# Editing a minibinder against a LURP-one-related protein

The starting design is a 64-residue minibinder with three helices, and the calculation cannot place it on its target with confidence. That target is a LURP-one-related family protein from Mycoplasmatota, or possibly one domain of it. None of these binders has been made or assayed, so every structure and outcome here is computed.

Target sequence: MIKLYIPRKKFTFNHHADIIDVNEQVLYHFGTSFFKGRLSLIKNGKILYTANLKFNFRRTFEISQNGEIVCTVKAKSIFNPYDYYIESDLGDFLVVGKPRIEKFDIMDDHKLVLSVIKDTERKYAKIIEVDESHIAFLLMLMFTLIVAADYDPGLE

Starting design: SSVDKAIKEVLKMAAQNPPSEEEVQEVIDDVKDELEKNPDASEEVKNKLEDLLEAMEQMKEQMQ

Structure prediction before any mutation:
Amino acid sequence: MIKLYIPRKKFTFNHHADIIDVNEQVLYHFGTSFFKGRLSLIKNGKILYTANLKFNFRRTFEISQNGEIVCTVKAKSIFNPYDYYIESDLGDFLVVGKPRIEKFDIMDDHKLVLSVIKDTERKYAKIIEVDESHIAFLLMLMFTLIVAADYDPGLE
Amino acid sequence: SSVDKAIKEVLKMAAQNPPSEEEVQEVIDDVKDELEKNPDASEEVKNKLEDLLEAMEQMKEQMQ
């Protein structure tokens, strides 16, 4: 697994995040539309993945690569917007922890493949440990889970 | 409450677009599970959940 970082920003934007390596080189960009219904992961100006919010009772995002759906992130219940099923031919993914508070792991068939780690030194907004074999997809899945957990239909 | 907002959203979405039978069944299953997991919920909350359940069951019957 390798470590990646999301830098702190002076102003908090839910629309964009840079993903940097240990040398602070920007490797990926993550972006959302105004209403967070469309998500993108970008490298070198090229969109690698998109995710689109579907009009379903249970909150659902479909992650696509090259116009083909490769993963679906679906809420477990209309009453529980914080827990998600992950359906993909790329692996048997399971979320362990709480995406809403950005404290969780992604497992693939009992193997840890991504972890969102609290930066105890507060140098970075997020510290990510991710499996080297599928970095871009796992980052996209992580961001999709975070955004999905932010779409609380019970906002008061 | 979160239950009130979820119920409101389901009814709003159903009024805007006809749901599939699968989507209606998902709501039915979710309501039954919520009632089972929250036996100590207030009578008001339980009644709202039961009203939604009845509405979804009726909608499912009309689709068949």

Each step edits the current lead, meaning the best design so far, and is compared with it. Edited residues always belong to the binder.

## Step 1: glutamate 9 to alanine, valine 31 to leucine

Glu9 in helix 1 and Val31 in helix 2 have no reliable contacts. What comes of removing a charge and enlarging a hydrophobic side chain?

Computed binding goes down, and the starting design remains the current lead. The variant's placement is also uncertain, so contacts offer no explanation.

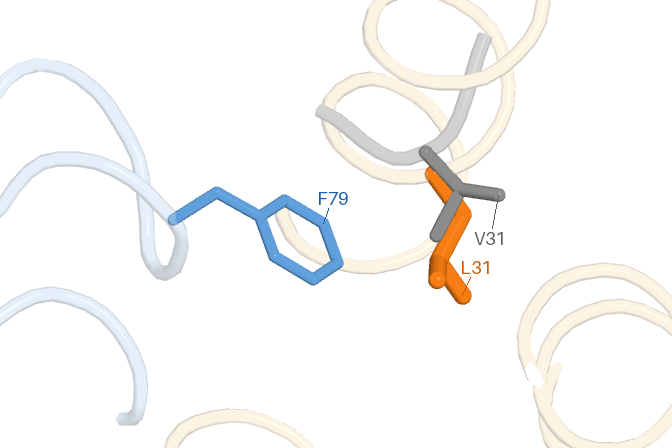
Valine 31 to leucine near target Phe79, with the old side chain gray, the new one orange and the target blue, as in all close-ups. Each close-up shows one of several predicted models, with close polar atoms joined by dashes; a bond that most other predictions lack is treated as absent in the text.

## Step 2: glutamate 22 to aspartate, glutamate 23 to leucine, lysine 32 to glutamate, glutamate 34 to tyrosine

All four lie in helix 2, without known partners. How does shortening one acid, replacing two with uncharged residues and reversing a positive charge affect binding?

The set is predicted to be damaging and is dropped. No dependable binding mode emerges, and no single edit can be blamed.

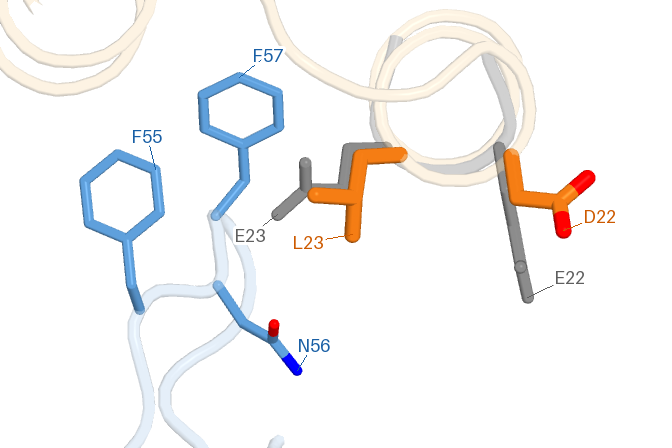
Glutamate 23 to leucine and glutamate 22 to aspartate, with target Phe55, Asn56 and Phe57.

## Step 3: glutamate 23 to leucine, aspartate 30 to tyrosine

Neither helix 2 acid has an established contact. What happens when both become larger or more hydrophobic?

Predicted affinity decreases, so the current lead stays. More nonpolar surface can strengthen an interface when it meets a matching patch, but this variant finds no convincing fit.

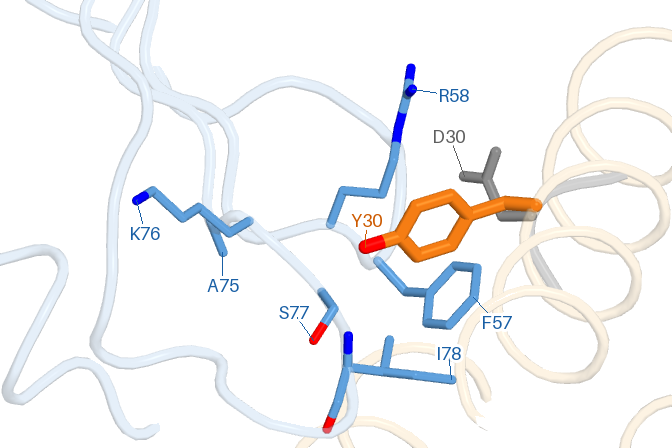
Aspartate 30 to tyrosine, with the old binder overlaid on the new pose beside target Phe57, Arg58, Ser77 and Ile78.

## Step 4: glutamate 26 to phenylalanine, aspartate 30 to arginine

These acids sit one turn apart in helix 2, their partners undefined. How does an aromatic ring paired with a positive charge compare?

The pair is disfavored by the calculation and set aside. Losing negative charge here may matter, though the placement is too doubtful to tell.

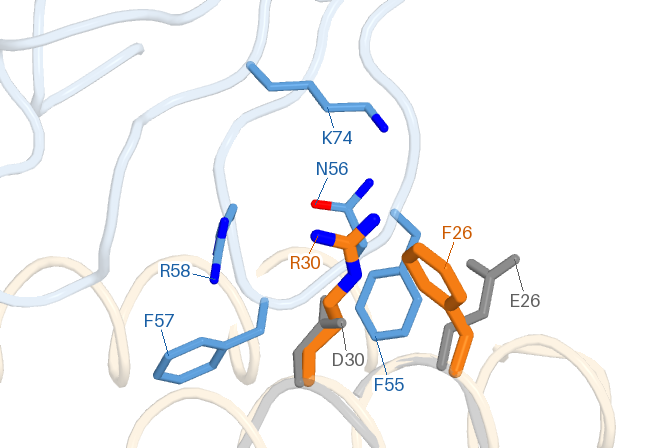
Aspartate 30 to arginine and glutamate 26 to phenylalanine, with the old binder overlaid on the new pose near target Phe57, Arg58 and Lys74.

## Step 5: lysine 5 to leucine

Lys5, in helix 1, has no contact that can be trusted. Does its charge matter?

The edit is predicted to be tolerated, with binding about unchanged, and is not kept. Leucine suits a helix, but it does not settle the binder onto the target.

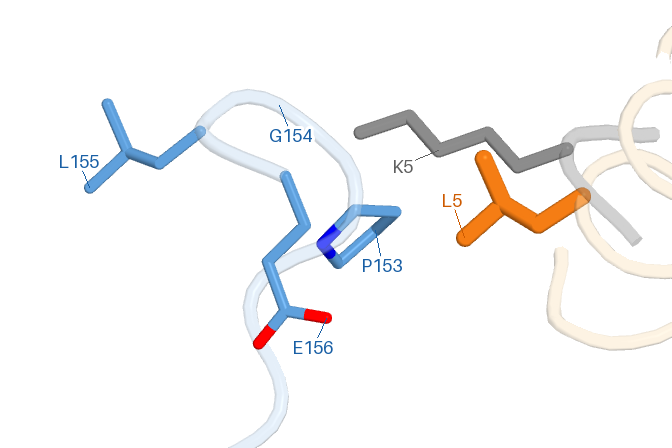
Lysine 5 to leucine, with target Pro153, Gly154, Leu155 and Glu156.

## Step 6: isoleucine 7 to glutamate, aspartate 30 to leucine, leucine 49 to asparagine, leucine 52 to alanine

Ile7 is in helix 1, Asp30 in helix 2 and both leucines in helix 3, none with assigned target contacts. What follows from removing three large hydrophobic side chains and adding one elsewhere?

The combination is predicted to diminish binding and is discarded. The pose stays unresolved. Such residues often hold helices together, so a weakened core is one possible cause.

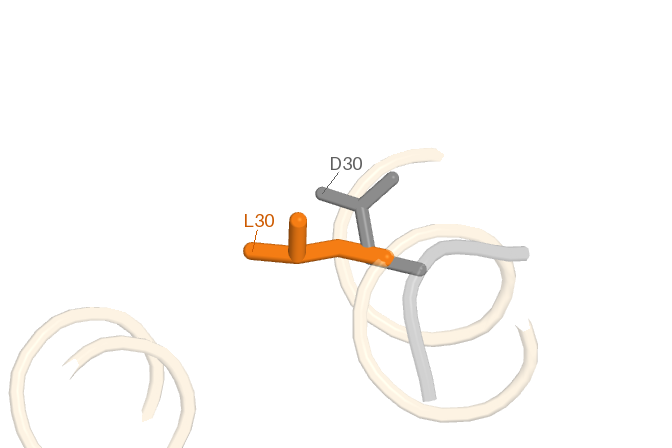
Aspartate 30 to leucine, with the old binder overlaid on the new pose and no target residue near enough to draw.

## Step 7: alanine 41 to leucine, glutamate 50 to tyrosine, leucine 52 to phenylalanine, glutamate 61 to alanine

Ala41 sits in a loop and the others in helix 3, all without defined partners. What does making this region more hydrophobic do?

Predicted affinity holds about level, and the starting design remains the current lead. This variant can be placed, but Phe52 only grazes target Ile78 and the other three make no lasting contact. They probably lie too far from the interface to add much.

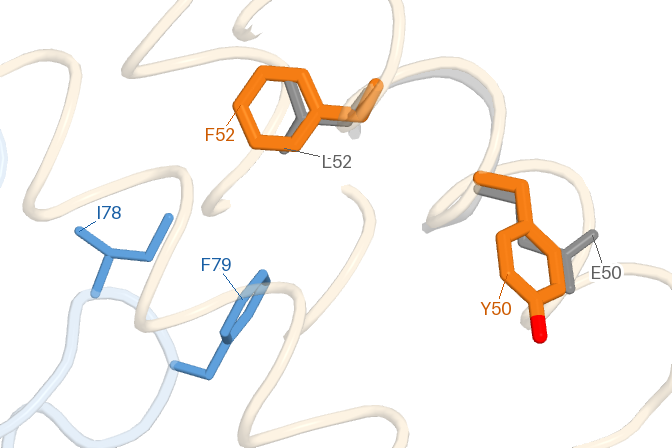
Leucine 52 to phenylalanine and glutamate 50 to tyrosine, with target Ile78 and Phe79.

## Step 8: serine 2 to arginine, glutamate 34 to arginine

Neither Ser2 in helix 1 nor Glu34 in helix 2 has a known partner. How does the binder fare with two long, positive side chains?

Computed binding goes up, and this variant becomes the current lead. It has a defined pose, with Arg34 lying against target Phe79 and Arg2 brushing target Phe79, Pro81 and Tyr82. Arginine's long stem and flat charged tip both suit aromatic rings, which may explain the gain, although the two edits cannot be separated.

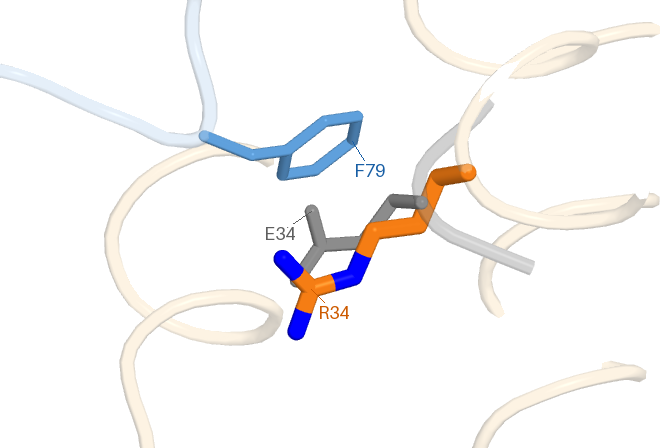
Glutamate 34 to arginine beside target Phe79.

## Step 9: alanine 6 to valine, glutamate 23 to threonine, glutamate 26 to glutamine, valine 27 to methionine

Ala6 in helix 1 rests on target Phe79. In helix 2, Glu23 touches target Asn56 and Phe57, and Val27 touches target Phe57 and Ile78. Glu26 lies along target Arg58 and forms a salt bridge with target Lys74. What happens when all four change?

Predicted affinity decreases sharply, and the edits are dropped. The pose is no longer reliable. Glutamine cannot make the salt bridge, and larger residues at 6 and 27 may crowd the target's rings, but any of the four could contribute.

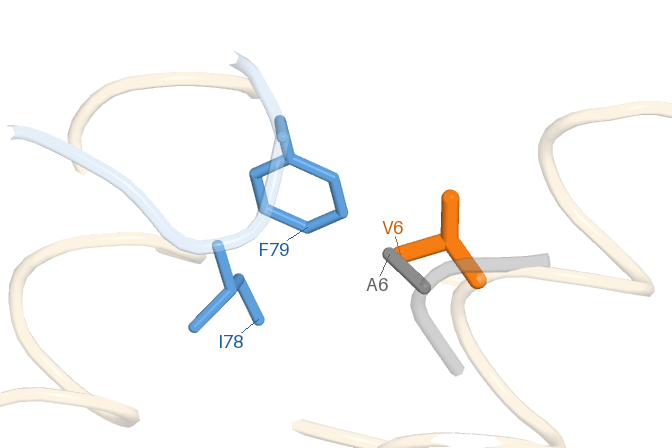
Alanine 6 to valine, with the variant overlaid on the earlier pose beside target Ile78 and Phe79.

## Step 10: lysine 12 to arginine, asparagine 17 to tyrosine, aspartate 30 to methionine, arginine 34 to tryptophan

Lys12 in helix 1 has no steady partner, Asn17 in the following loop meets target Phe55, and Arg34 covers target Phe79. Asp30 forms a salt bridge with target Arg58, touches target Ser77, Ile78 and Phe79, and hydrogen-bonds to the Ile78 backbone. How do bulkier residues fare?

The set is predicted to be severely damaging and is not kept. The binder loses its defined placement. Methionine cannot reproduce the polar bonds of Asp30, a plausible cause, though the new rings may also fit poorly.

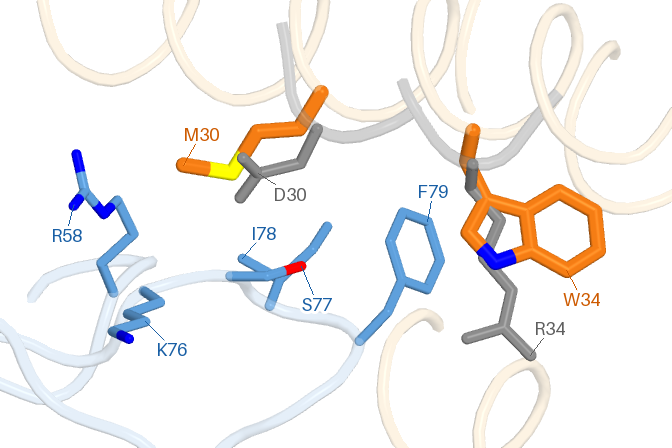
Aspartate 30 to methionine and arginine 34 to tryptophan, with target Arg58, Ser77, Ile78 and Phe79.

## Step 11: alanine 14 to lysine, proline 19 to tyrosine

Ala14 in helix 1 lightly touches target Phe57, and Pro19 in the loop sits against the same residue. What do larger side chains do here?

The calculation strongly disfavors the pair, so the current lead stands. No trustworthy pose remains. The new residues may fill the space Phe57 needs, and losing proline may loosen the loop.

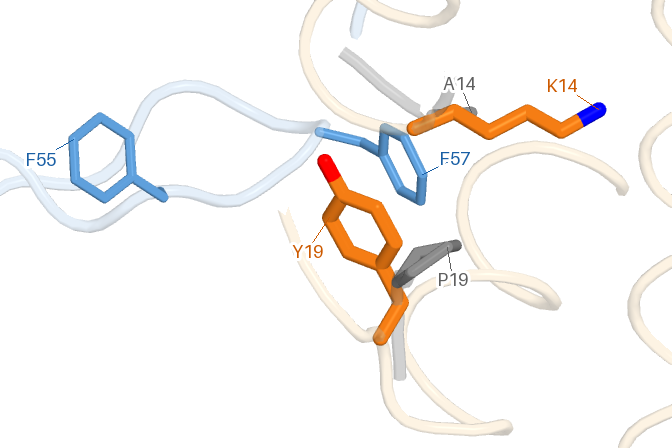
Proline 19 to tyrosine and alanine 14 to lysine, with target Phe55 and Phe57.

## Step 12: methionine 13 to glutamine

Met13 in helix 1 spans target Phe55, Asn56 and Phe57. How does a polar side chain of similar length compare?

Computed binding goes down, and methionine stays. Gln13 still touches target Phe57 and gains a hydrogen bond to its backbone, but loses the other two partners. The bond apparently does not repay the lost packing.

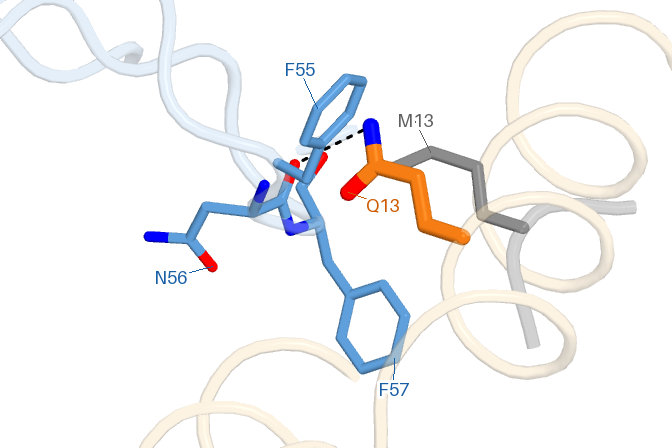
Methionine 13 to glutamine, with target Phe55, Asn56 and Phe57.

## Step 13: alanine 14 to glycine, aspartate 30 to asparagine

Ala14 just reaches target Phe57, while Asp30 bonds to target Arg58 and the Ile78 backbone. What is the effect of deleting a methyl group and neutralizing a charge?

The edits are predicted to diminish binding greatly and are discarded. The placement becomes uncertain. Asparagine keeps aspartate's shape but cannot form a salt bridge, and glycine tends to destabilize helices, so either could be responsible.

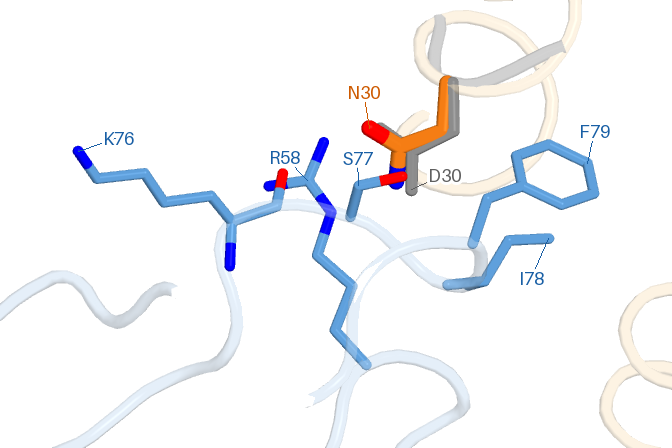
Aspartate 30 to asparagine, with the variant overlaid on the earlier pose beside target Arg58, Ser77, Ile78 and Phe79.

## Step 14: aspartate 30 to serine

Asp30 links target Arg58 to the target loop running from Ser77 to Phe79. What happens with a small hydroxyl side chain there?

Predicted affinity decreases steeply, and aspartate is retained. This edit alone is enough to unsettle the pose. The likely need is for a carboxylate that engages both the target's arginine and its backbone, consistent with the losses in every other variant that replaces Asp30.

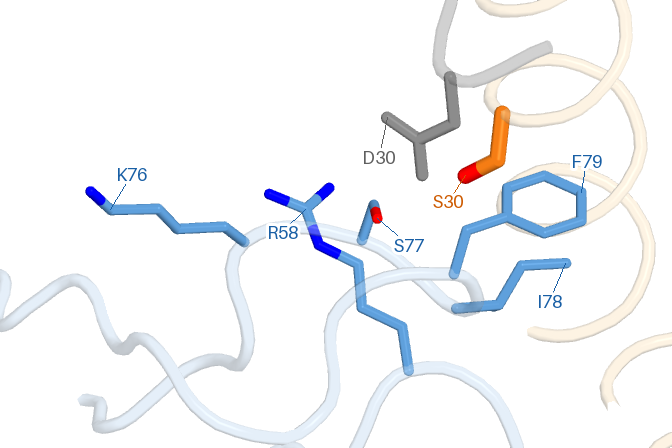
Aspartate 30 to serine, with target Arg58, Lys76, Ser77, Ile78 and Phe79.

## Step 15: methionine 13 to phenylalanine, glutamate 61 to alanine

Met13 lies across target Phe55, Asn56 and Phe57, whereas Glu61 in helix 3 has no regular contact. How does an aromatic ring fare among the target's rings?

Computed binding goes down a long way, and the pair is dropped. The binder can no longer be placed reliably. Phe13 is the likelier cause, given its position at the interface. Taken with the glutamine result, this suggests the site needs both hydrophobicity and flexibility.

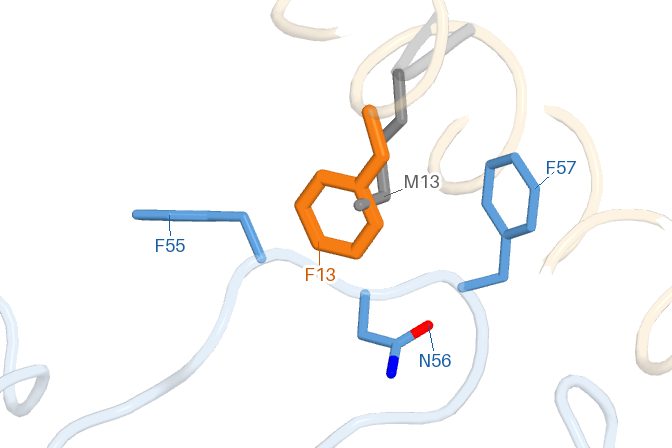
Methionine 13 to phenylalanine, with target Phe55, Asn56 and Phe57.

## Step 16: arginine 2 to valine, glutamate 26 to tyrosine

Arg2 skims target Phe79, Pro81 and Tyr82, and Glu26 touches target Arg58 while pairing with target Lys74. What comes of removing both charges?

The pair is predicted to be heavily damaging, leaving the current lead unchanged. The pose is again in doubt. Losing the salt bridge would fit the other variants lacking Glu26, but that position is never edited alone, and valine also lacks the reach of Arg2.

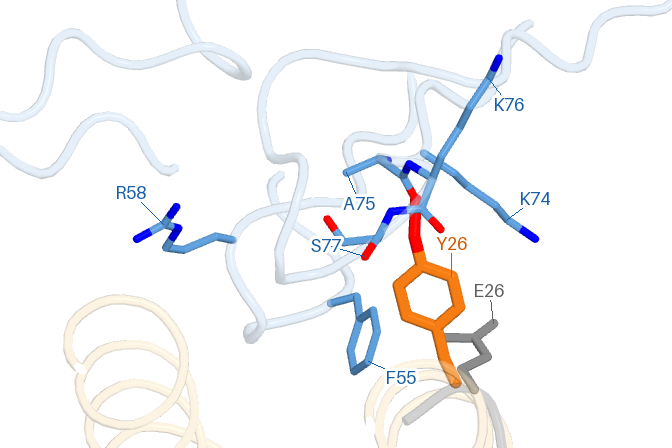
Glutamate 26 to tyrosine, with target Phe55, Arg58, Lys74 and Lys76.

## Step 17: glutamate 9 to arginine

Glu9 in helix 1 makes no consistent contact with the target. What does reversing its charge do?

The edit is predicted to boost binding greatly, giving a new current lead. Arg9 hydrogen-bonds to the backbone of target Asn56 and Phe57, and lies against target Glu156, forming a salt bridge. Binder Gln16 also gains contact with target Phe55. Arginine probably succeeds because it can donate hydrogen bonds to backbone carbonyls and complement the nearby acid, neither of which glutamate can do.

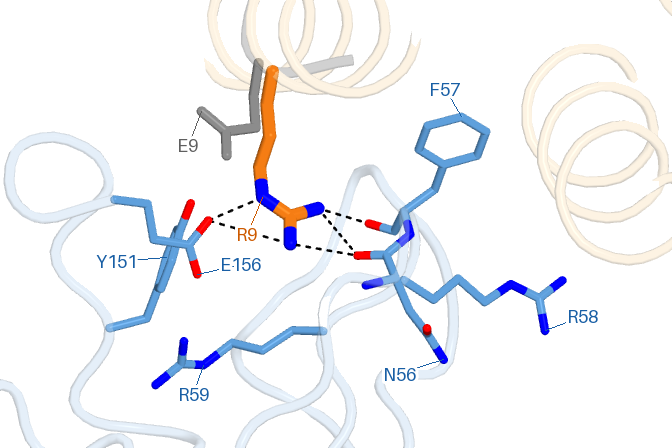
Glutamate 9 to arginine, with target Asn56, Phe57, Arg58 and Glu156.

## Step 18: asparagine 17 to histidine, glutamate 23 to asparagine, asparagine 47 to glutamine, glutamine 58 to alanine

Asn17 touches target Phe55 and Glu23 touches target Phe57, while binder Asn47 and Gln58 in helix 3 have no stable partners. How do these four edits fare together?

The set is predicted to be advantageous and is carried forward. His17 keeps the contact with target Phe55. Asn23 touches target Asn56 and Phe57 and hydrogen-bonds to the Phe57 backbone, while the helix 3 positions remain uninvolved. The new bond is a plausible source of the gain, though no variant isolates it.

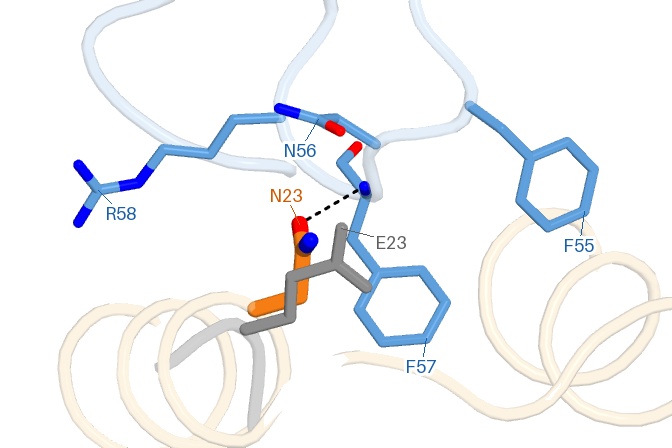
Glutamate 23 to asparagine, with target Phe55, Asn56, Phe57 and Arg58.

## The resulting design

The best design overall combines the edits of steps 8, 17 and 18. Its predicted binding is far better than the starting design's, and its interface is modelled with confidence.

Final design: SRVDKAIKRVLKMAAQHPPSEENVQEVIDDVKDRLEKNPDASEEVKQKLEDLLEAMEAMKEQMQ

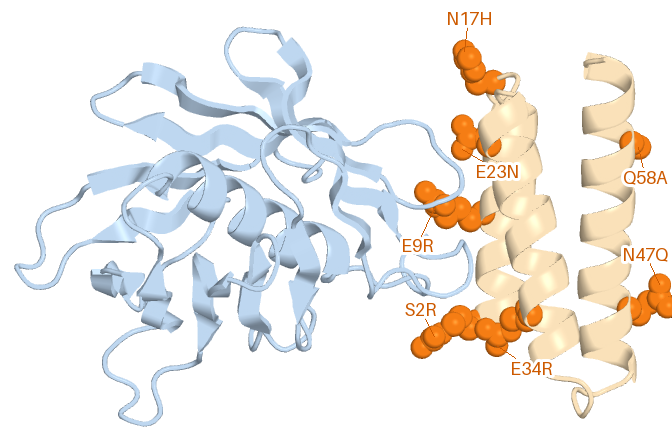
The whole final complex, with the target pale blue, the binder pale orange and side chains that differ from the start as orange spheres.

## What this target wants from a binder

The predictions favor a binder that uses helices 1 and 2 to enclose the exposed phenylalanines of two target loops. Target Phe57 meets binder Val10, Met13, Ala14, Pro19, Asn23 and Val27, while target Phe55 meets Met13, Gln16 and His17. Target Phe79 is surrounded by binder Val3, Ala6, Val31 and Leu49, together with Arg2, Asp30 and Arg34. Compact or flexible side chains appear to suit these rings, especially methionine at 13.

Polar contacts seem to fix the arrangement. The best supported are aspartate at 30, for target Arg58 and the Ile78 backbone, and arginine at 9, for the backbone of target Asn56 and Phe57. In the final model Arg9 still touches target Glu156, though without the salt bridge. Binder Glu22 and Glu26 pair with target Lys74, and Asn23 adds a backbone hydrogen bond. Arginines at 2 and 34 are favored as a pair, although Arg2 ends up close to the like charge of target Arg100.

The calculations argue against replacing Asp30 or putting glutamine or phenylalanine at 13. With less certainty, since the edits come in groups, they also discourage neutralizing Glu26 or adding bulk at 6, 14, 19 and 27. Extra hydrophobic surface on helix 3 brings no predicted gain.